A tryptophan on a helix of ribonuclease VapC20 from Moorella lay within a largely nonpolar patch, and this patch, with the polar residues around it, formed the site for a designed nanobody (VHH). All effects on binding described here, like the structures behind them, were computed rather than measured in a laboratory.

The target sequence was: MKPFFVDTSGWCAVYDRSDDNHGKAFSFWQKIASAAGTLYTSDYVMDETLTLLRVRTGHTSAVEFGRLILASKVVKIVPVSASRWEKAWELFIKFGDKDFSFTDCTSFIIMQELHLREVLGFDHHFRQMGFILLPD

The starting nanobody sequence was: QVQLVETGGGLVQAGGSLRLSCATSGFTVSTKGMGWYRQAPGKERELVASILISGDTNYADSVKGRFTISRDNAKNTISLEMNSLKPDDTAVYYCNILALFSREAKNWGQGTQVTVSS

The predicted pose of the binder on its target:
């Protein structure tokens, strides 16, 4: 399968059974579970995801999620380096007319650098930057 | 050392029921997310049901409503209740500690064969 990025909305939908998008996300995840390839996310996305899961599902569940990700050899957690941070800041300034979070901007920079076109998630901001949301 | 022993498989007519059991040792079953997987001939091993440490359960679309995963902490076991069985459920069934992807799970047992005849 082609590599893709996983956004906070994607992780939460897959892992948190109560998420409004859980059904779509979990079904998609099952379809790709045996596929070869690399999935990318970022340390900023992981920070945001762990924080949200702790609030929504509790400490034990958030730790369980984190351990699954850290044990995986398929998921690569890309650091937001100083260079990536500065580029994300430029995007954040440039798109004052969009509701992009700074984390969104860091994800856009990482996806551009890695030539990723597809993202698992439900945040329409990715479409506004010309990325393709999975599933669909 | 982690060990997983699956039992309860067999031959059953379509529409019938089976209950699979997974005896675990080398870890406390309440401290890990657990899953039931199956592998049909010529296919990849797939997750069919999972139970998280929280007790939350998830099911593959193909088995939802027909299969129920459960955990017995006192016996250190997990079980899979399978109802309304179909020929497409024919596979070797395995339990394991959950991994993010099924291909990353370790410590596979021998599994238990389930055969559903029409």
């Amino acid at each position: 399968m082609k590599p893709f990025f996983v956004d906070t909305s994607g992780w939460c939908a897959v892992y948190d059974r109560s998420d409004d998008n859980h059904g779509k996300a979990f079904s998609f995840w099952q379809k790709i579970a045996s596929a070869a390839g690399t999935l990318y996310t970022s340390d900023y996305v992981m920070d945001e995801t762990l924080t949200l899961l702790r609030v929504r599902t509790g400490h034990t569940s958030a730790v369980e999620f984190g351990r699954l990700i850290l044990a995986s050899k398929v998921v690569k957690i890309v650091p937001v380096s100083a260079s990536r941070w500065e580029k994300a800041w430029e995007l954040f300034i440039k798109f004052g007319d969009k509701d992009f979070s700074f984390t969104d901007c860091t994800s856009f920079i990482i996806m551009q650098e890695l030539h990723l076109r597809e993202v698992l998630g439900f945040d329409h901001h990715f479409r506004q930057m010309g990325f393709i949301l999975l599933p669909d | 050392q982690v060990q997983l022993v699956e039992t309860g498989g067999g031959l059953v007519q379509a529409g019938g029921s089976l209950r699979l059991s997974c005896a675990t040792s080398g870890f406390t079953v309440s401290t890990k997310g657990m899953g039931w997987y199956r592998q049909a001939p010529g296919k990849e091993r797939e997750l069919v049901a999972s139970i998280l440490i929280s007790g939350d359960t998830n099911y593959a679309d193909s088995v939802k409503g027909r299969f129920t995963i459960s955990r017995d902490n006192a016996k250190n076991t997990i079980s899979l209740e399978m109802n309304s069985l179909k020929p497409d459920d024919t596979a070797v069934y395995y339990c394991n500690i959950l991994a993010l992807f099924s291909r990353e799970a370790k410590n596979w047992g021998q599994g238990t064969q389930v055969t559903v005849s029409s």

Residues were numbered sequentially along each chain, without an antibody numbering scheme. In the starting model, binder Leu100 and Phe101 of CDR3 lay against that tryptophan, target Trp29, while binder Arg103 and Glu104 formed hydrogen bonds to nearby target loops. CDR2 met target Tyr15, Arg17, His22, Phe26, Thr60 and Glu64, and the framework reached target Ser27, Gln30 and Ser34.

In round 1, once p.Ala99Ser was introduced, the binder was predicted to hold the target about as tightly as before. This CDR3 position only grazed target Leu68, whether as alanine or as serine, so the added hydroxyl probably had little to act on. Binder Leu100 gained a contact with target Trp11 without evident benefit, and the starting design remained the best so far.

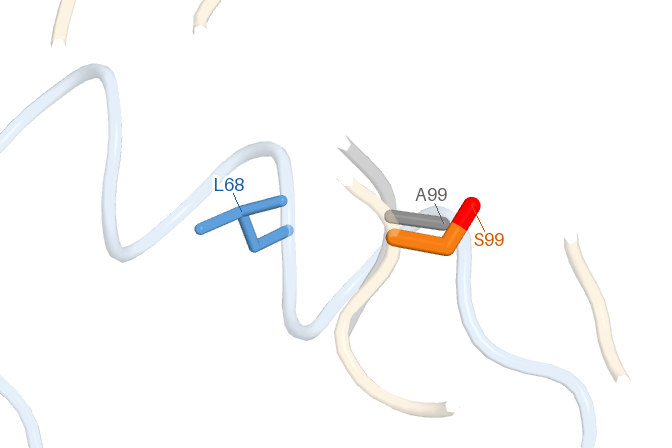
The p.Ala99Ser change beside target Leu68, with the old side chain in gray, the new one in orange and the target in blue. Here and below, any dashes link polar atoms that lie close in one sampled model; the text counts only contacts that most of the models share.

Carrying p.Phe101Tyr in round 2, the binder formed a modelled interaction far weaker than that of the best design so far. Binder Phe101 had nestled among target Trp29, Ile32, Ala33, Leu39 and Val74. The variant could not be placed reliably, so its contacts were unknown, but a hydroxyl would plausibly be costly to bury in such a nonpolar pocket. Phenylalanine was retained.

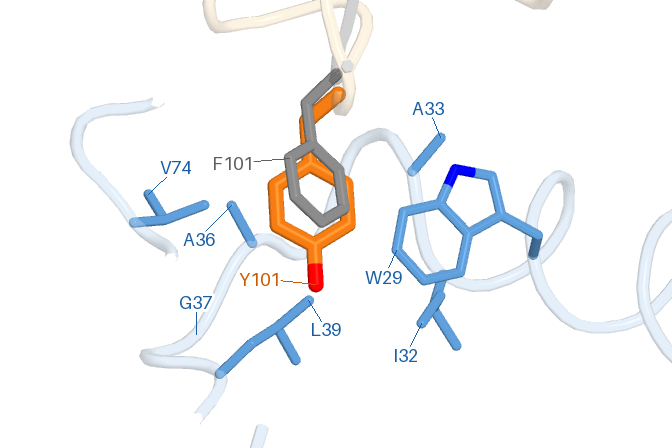
The p.Phe101Tyr change among target Trp29, Ile32, Ala33, Leu39 and Val74.

In round 3, predicted binding strength for p.Thr57Gln seemed level with that of the best design so far. Binder Thr57, in CDR2, had hydrogen-bonded to target Arg17 through both its backbone and its side chain. Glutamine kept only the backbone bond, which suggested that the threonine hydroxyl contributed little. The change was not carried forward.

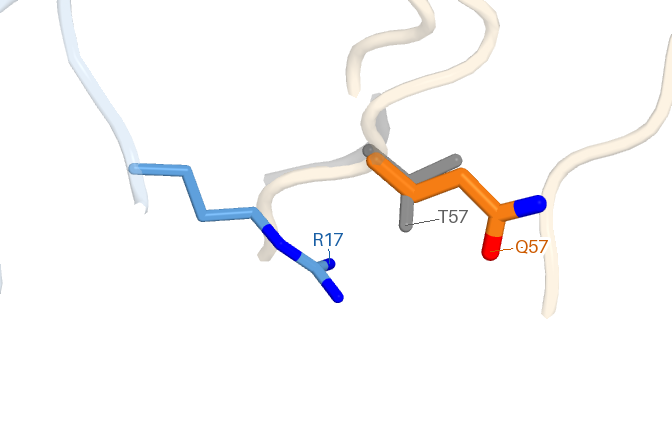
The p.Thr57Gln change next to target Arg17.

Following p.Ile53Leu in round 4, the target was expected to be bound about as well as by the best design so far. Like isoleucine, leucine at this CDR2 position rested against target Thr60 and Glu64 and kept a backbone hydrogen bond to Glu64. This helical surface appeared indifferent to where the side chain branched, and isoleucine stayed.

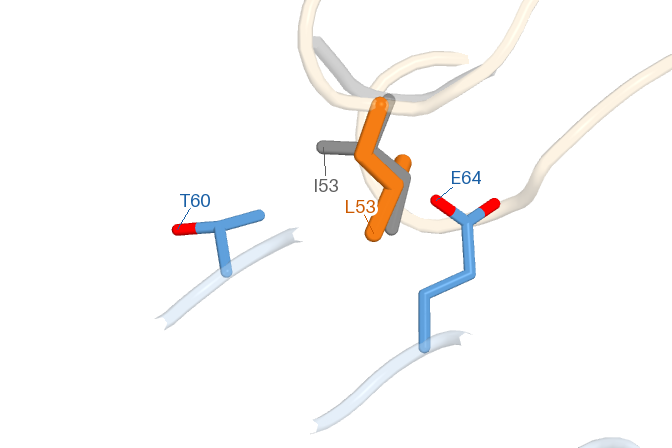
The p.Ile53Leu change with target Thr60 and Glu64.

By the model's reckoning, the p.Glu104Tyr variant of round 5 was a far weaker binder than the best design so far. Binder Glu104, in CDR3, had lain against target Ser72 and Val74, hydrogen-bonding to Ser72 and to the backbone of Lys73. No dependable arrangement emerged for the variant. A bulky phenol probably could not replace a carboxylate as the acceptor for this loop, and the change was dropped.

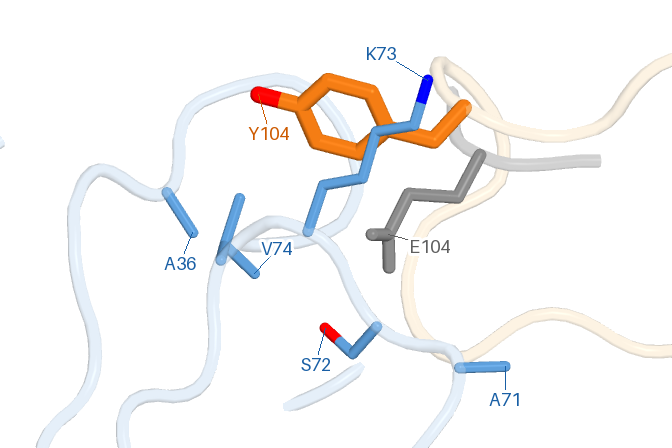
The p.Glu104Tyr change near target Ala36, Ser72, Lys73 and Val74.

Versus the best design so far, the p.Ile53Val variant of round 6 was predicted to bind about equally well. The shorter side chain no longer reached target Thr60, although the packing and backbone hydrogen bond with target Glu64 persisted. Elsewhere, binder Glu104 gained a hydrogen bond to the backbone of target Val74. The Thr60 contact thus seemed dispensable or readily offset, but with no net gain, isoleucine was kept.

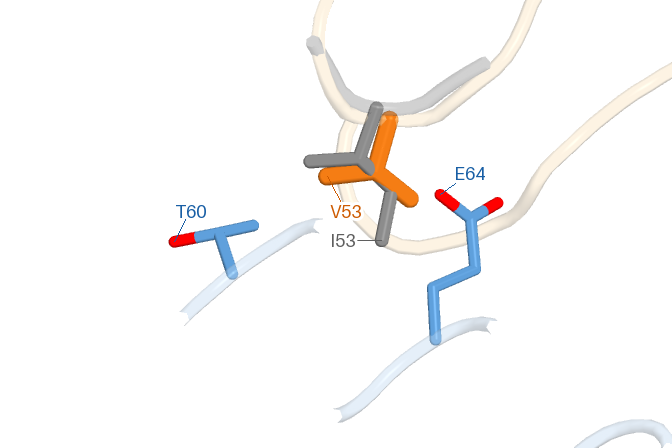
The p.Ile53Val change with target Thr60 and Glu64.

In round 7, once p.Asn58Tyr was introduced, the binder was computed to hold the target more loosely than the best design so far did. Binder Asn58, in CDR2, had hydrogen-bonded to target His22 and leaned on Phe26. Tyrosine contacted target Arg17, His22 and Phe26 and bonded instead to the backbone of Tyr15, while binder Glu104 again bonded to the backbone of target Val74. The added contacts apparently did not make up for the compact amide's bond to His22, and asparagine stayed.

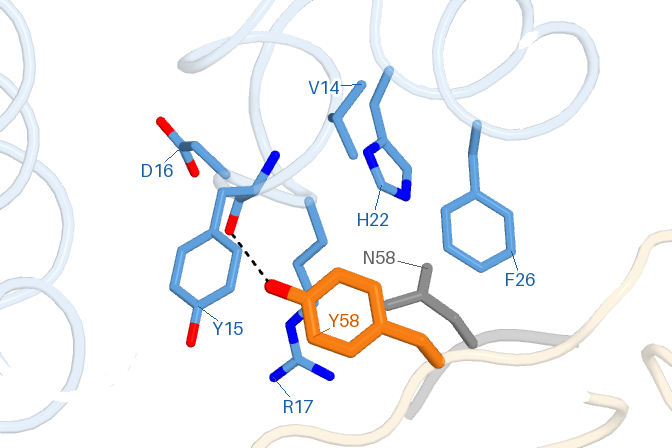
The p.Asn58Tyr change among target Tyr15, Arg17, His22 and Phe26.

Carrying p.Gly33Tyr/p.Leu52Ile in round 8, the binder formed a predicted interaction much weaker than that of the best design so far. Binder Gly33, in CDR1, had only brushed target Glu64, whereas Leu52, in CDR2, had sat against target Tyr15 and Glu64. The variant's position on the target was uncertain. A large ring in place of glycine may have caused crowding, or the β-branched isoleucine may have fitted poorly, but the effects could not be separated. Neither change was kept.

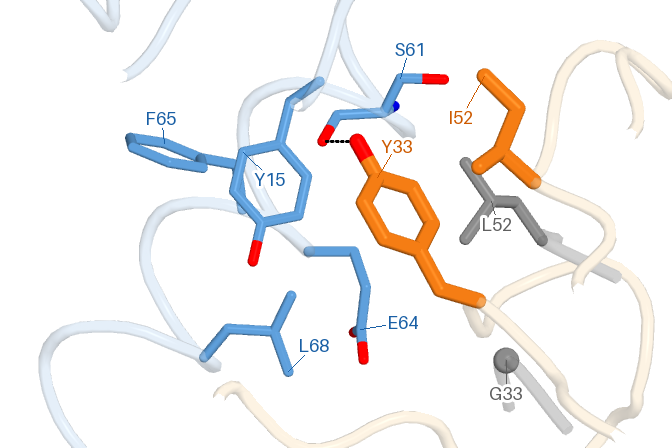
The p.Gly33Tyr/p.Leu52Ile changes near target Tyr15, Ser61, Glu64, Phe65 and Leu68.

In round 9, modelled binding strength for p.Ile53Asn seemed lower than for the best design so far. Asparagine kept the packing and backbone bond with target Glu64 but lost Thr60, and binder Ser54 gained a hydrogen bond to target Ser61. Valine had also lost Thr60 without penalty, so the likelier cause was the cost of partly burying a polar amide where aliphatic side chains had served. The change was discarded.

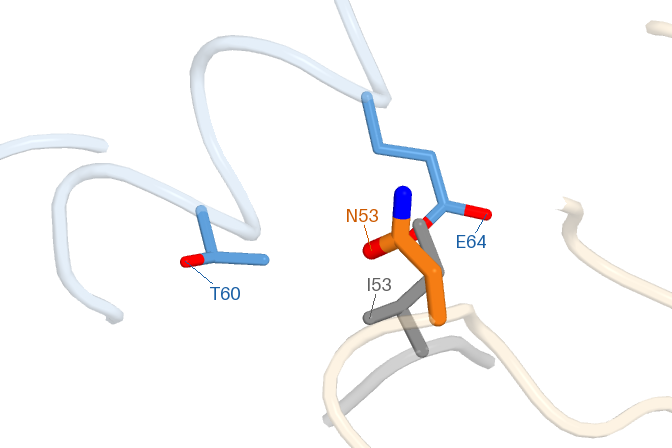
The p.Ile53Asn change with target Thr60 and Glu64.

Following p.Leu98Lys/p.Leu100Glu in round 10, the target was expected to be bound far less well than by the best design so far. In CDR3, Leu98 had made only glancing contact with target Leu68, while Leu100 had pressed against target Trp29, Ile69 and Ser72, its backbone hydrogen-bonded to Trp29. The variant yielded no trustworthy complex. Charged groups probably suited this greasy surface poorly, although neither change could be blamed alone, and both leucines remained.

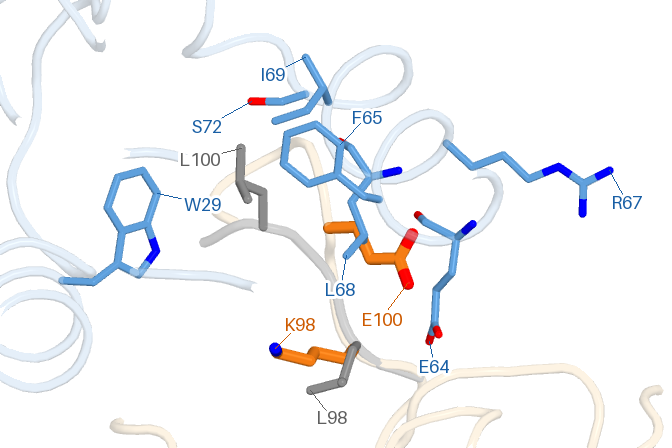
The p.Leu98Lys/p.Leu100Glu variant laid onto the earlier design's pose, with target Trp29, Leu68, Ile69 and Ser72.

By the model's reckoning, the p.Ser54Phe variant of round 11 was a much weaker binder than the best design so far. Binder Ser54, in CDR2, had scarcely reached target Ser61 and Glu64, whereas phenylalanine spread over target Thr57, Gly58, Thr60 and Ser61. Binder Arg103 meanwhile lost its hydrogen bond to the backbone of target Ala35. These contacts did not explain so large a decline. Serine was retained.

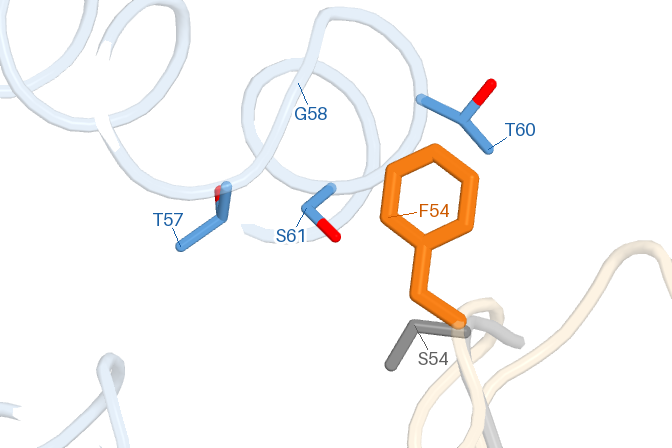
The p.Ser54Phe change against target Thr57, Gly58, Thr60 and Ser61.

Versus the best design so far, the p.Arg103Phe variant of round 12 was predicted to bind better. Binder Arg103, in CDR3, had hydrogen-bonded to the backbone of target Ala33 and Ala35. Phenylalanine gave up those bonds and lay against target Ala33, Ser34, Ala36 and Val74, and binder Phe101 also gained contact with Ala36. This surface of small, mostly nonpolar residues probably favored a flat ring over a charged group that is costly to draw out of water. The variant became the best design so far.

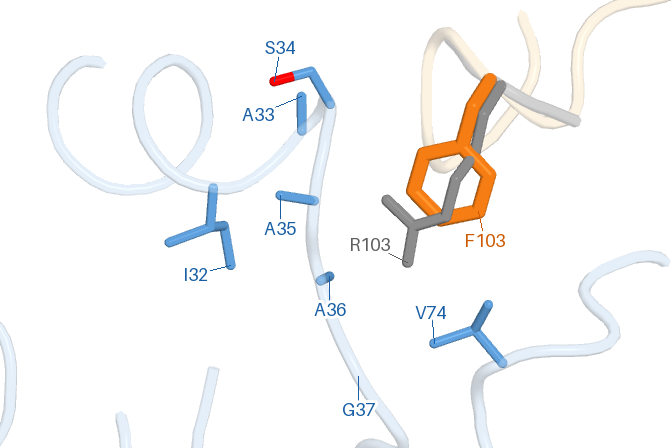
The p.Arg103Phe change among target Ala33, Ser34, Ala35, Ala36 and Val74.

In round 13, once p.Asp56Asn/p.Leu100Ala was added to that design, the binder was computed to hold the target far more loosely. Binder Asp56, in CDR2, had formed a salt bridge with target Arg17, and binder Leu100 had filled the space by target Trp29, Ile69 and Ser72. The variant could not be positioned with any certainty. Removing the charge, shrinking the nonpolar side chain, or both could have been responsible, and the pair was set aside.

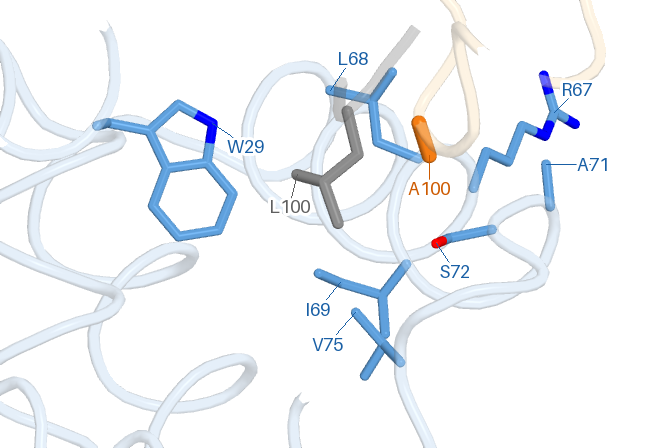
The p.Leu100Ala change, with the variant laid onto the earlier design's pose, near target Trp29, Leu68, Ile69 and Ser72.

Carrying p.Glu104Arg in round 14, the binder formed a modelled interaction far weaker than that of the best design so far. Glutamate had still been hydrogen-bonded to target Ser72 and the Lys73 backbone, and no reliable complex was obtained with arginine. Arginine is a donor rather than an acceptor, and together with the tyrosine result this pointed to a need for the carboxylate. Glutamate stayed.

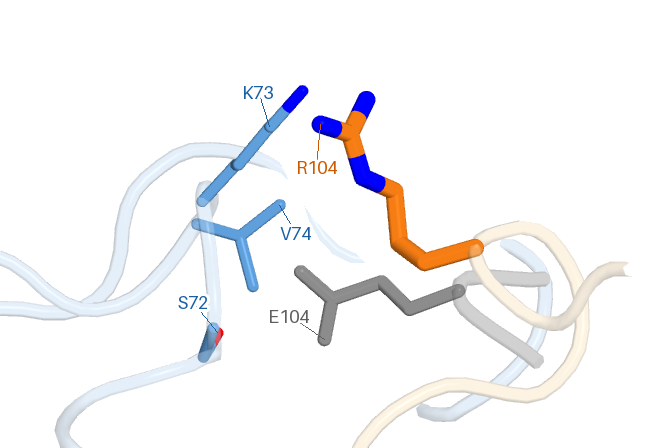
The p.Glu104Arg change beside target Ser72, Lys73 and Val74.

In round 15, predicted binding strength for p.Leu98Phe/p.Ser102Pro seemed higher than for the best design so far. In CDR3, Phe98 settled against target Leu68, which leucine had only skimmed, and Pro102 rested on target Ala33, replacing serine's hydrogen bond to that residue's backbone. Binder Leu100 lost contact with target Ser72, as did binder Phe101 with target Ile32. Fuller coverage of Leu68, a stiffer loop, or both may have helped, but neither change was tested alone. Both were carried forward.

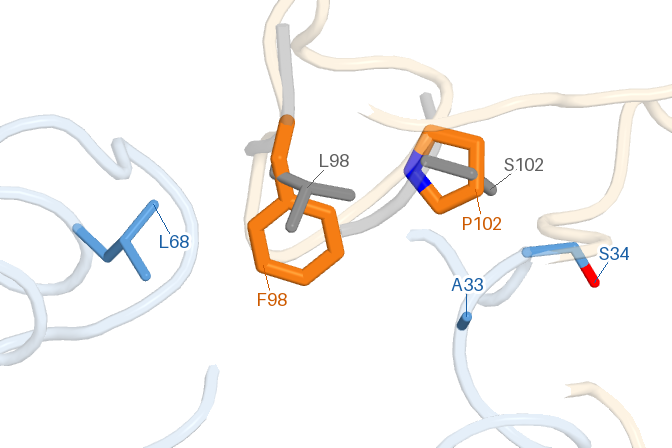
The p.Leu98Phe/p.Ser102Pro changes with target Ala33, Ser34 and Leu68.

The best design overall carried p.Leu98Phe/p.Ser102Pro/p.Arg103Phe. It was predicted to bind far better than the starting nanobody, and its interface was modelled with confidence.

Its sequence was: QVQLVETGGGLVQAGGSLRLSCATSGFTVSTKGMGWYRQAPGKERELVASILISGDTNYADSVKGRFTISRDNAKNTISLEMNSLKPDDTAVYYCNIFALFPFEAKNWGQGTQVTVSS

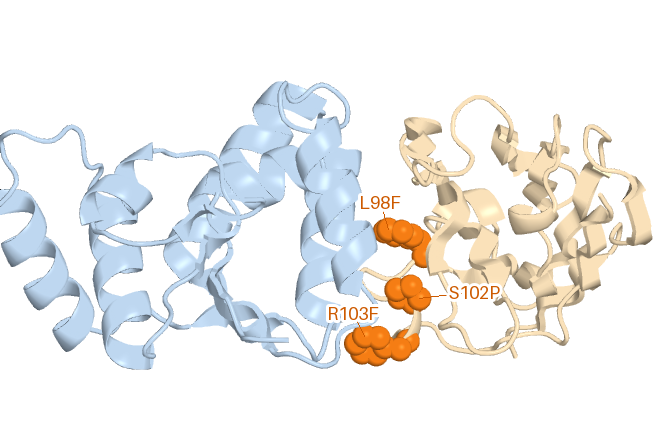
The whole final complex, with the target in pale blue, the binder in pale orange and the side chains of p.Leu98Phe/p.Ser102Pro/p.Arg103Phe as orange spheres.

Taken together, the predictions favored a nonpolar CDR3 over the patch around target Trp29. Binder Leu100 and Phe101 formed its core, phenylalanine at 103 extended it toward target Ser34 and Val74, and Phe98 with Pro102, as a pair, covered target Leu68 and Ala33. Around this patch they favored specific polar partners: a carboxylate at binder 104 for target Ser72 and the Lys73 backbone, and a compact amide at binder 58 for target His22. Binder Asp56, paired with target Arg17, and binder Leu52, against target Tyr15 and Glu64, seemed worth keeping, although neither was changed alone. Binder position 53 accepted isoleucine, leucine or valine, while 57 tolerated glutamine and 99 serine.

The predictions disfavored a ring hydroxyl at binder 101, tyrosine or arginine at 104, asparagine at 53, and the aromatic rings tried at 54 and 58, even though these reached more of the target. They also disfavored the paired changes that put charges at 98 and 100, shortened 100 while neutralizing 56, or enlarged 33 while altering the branching at 52.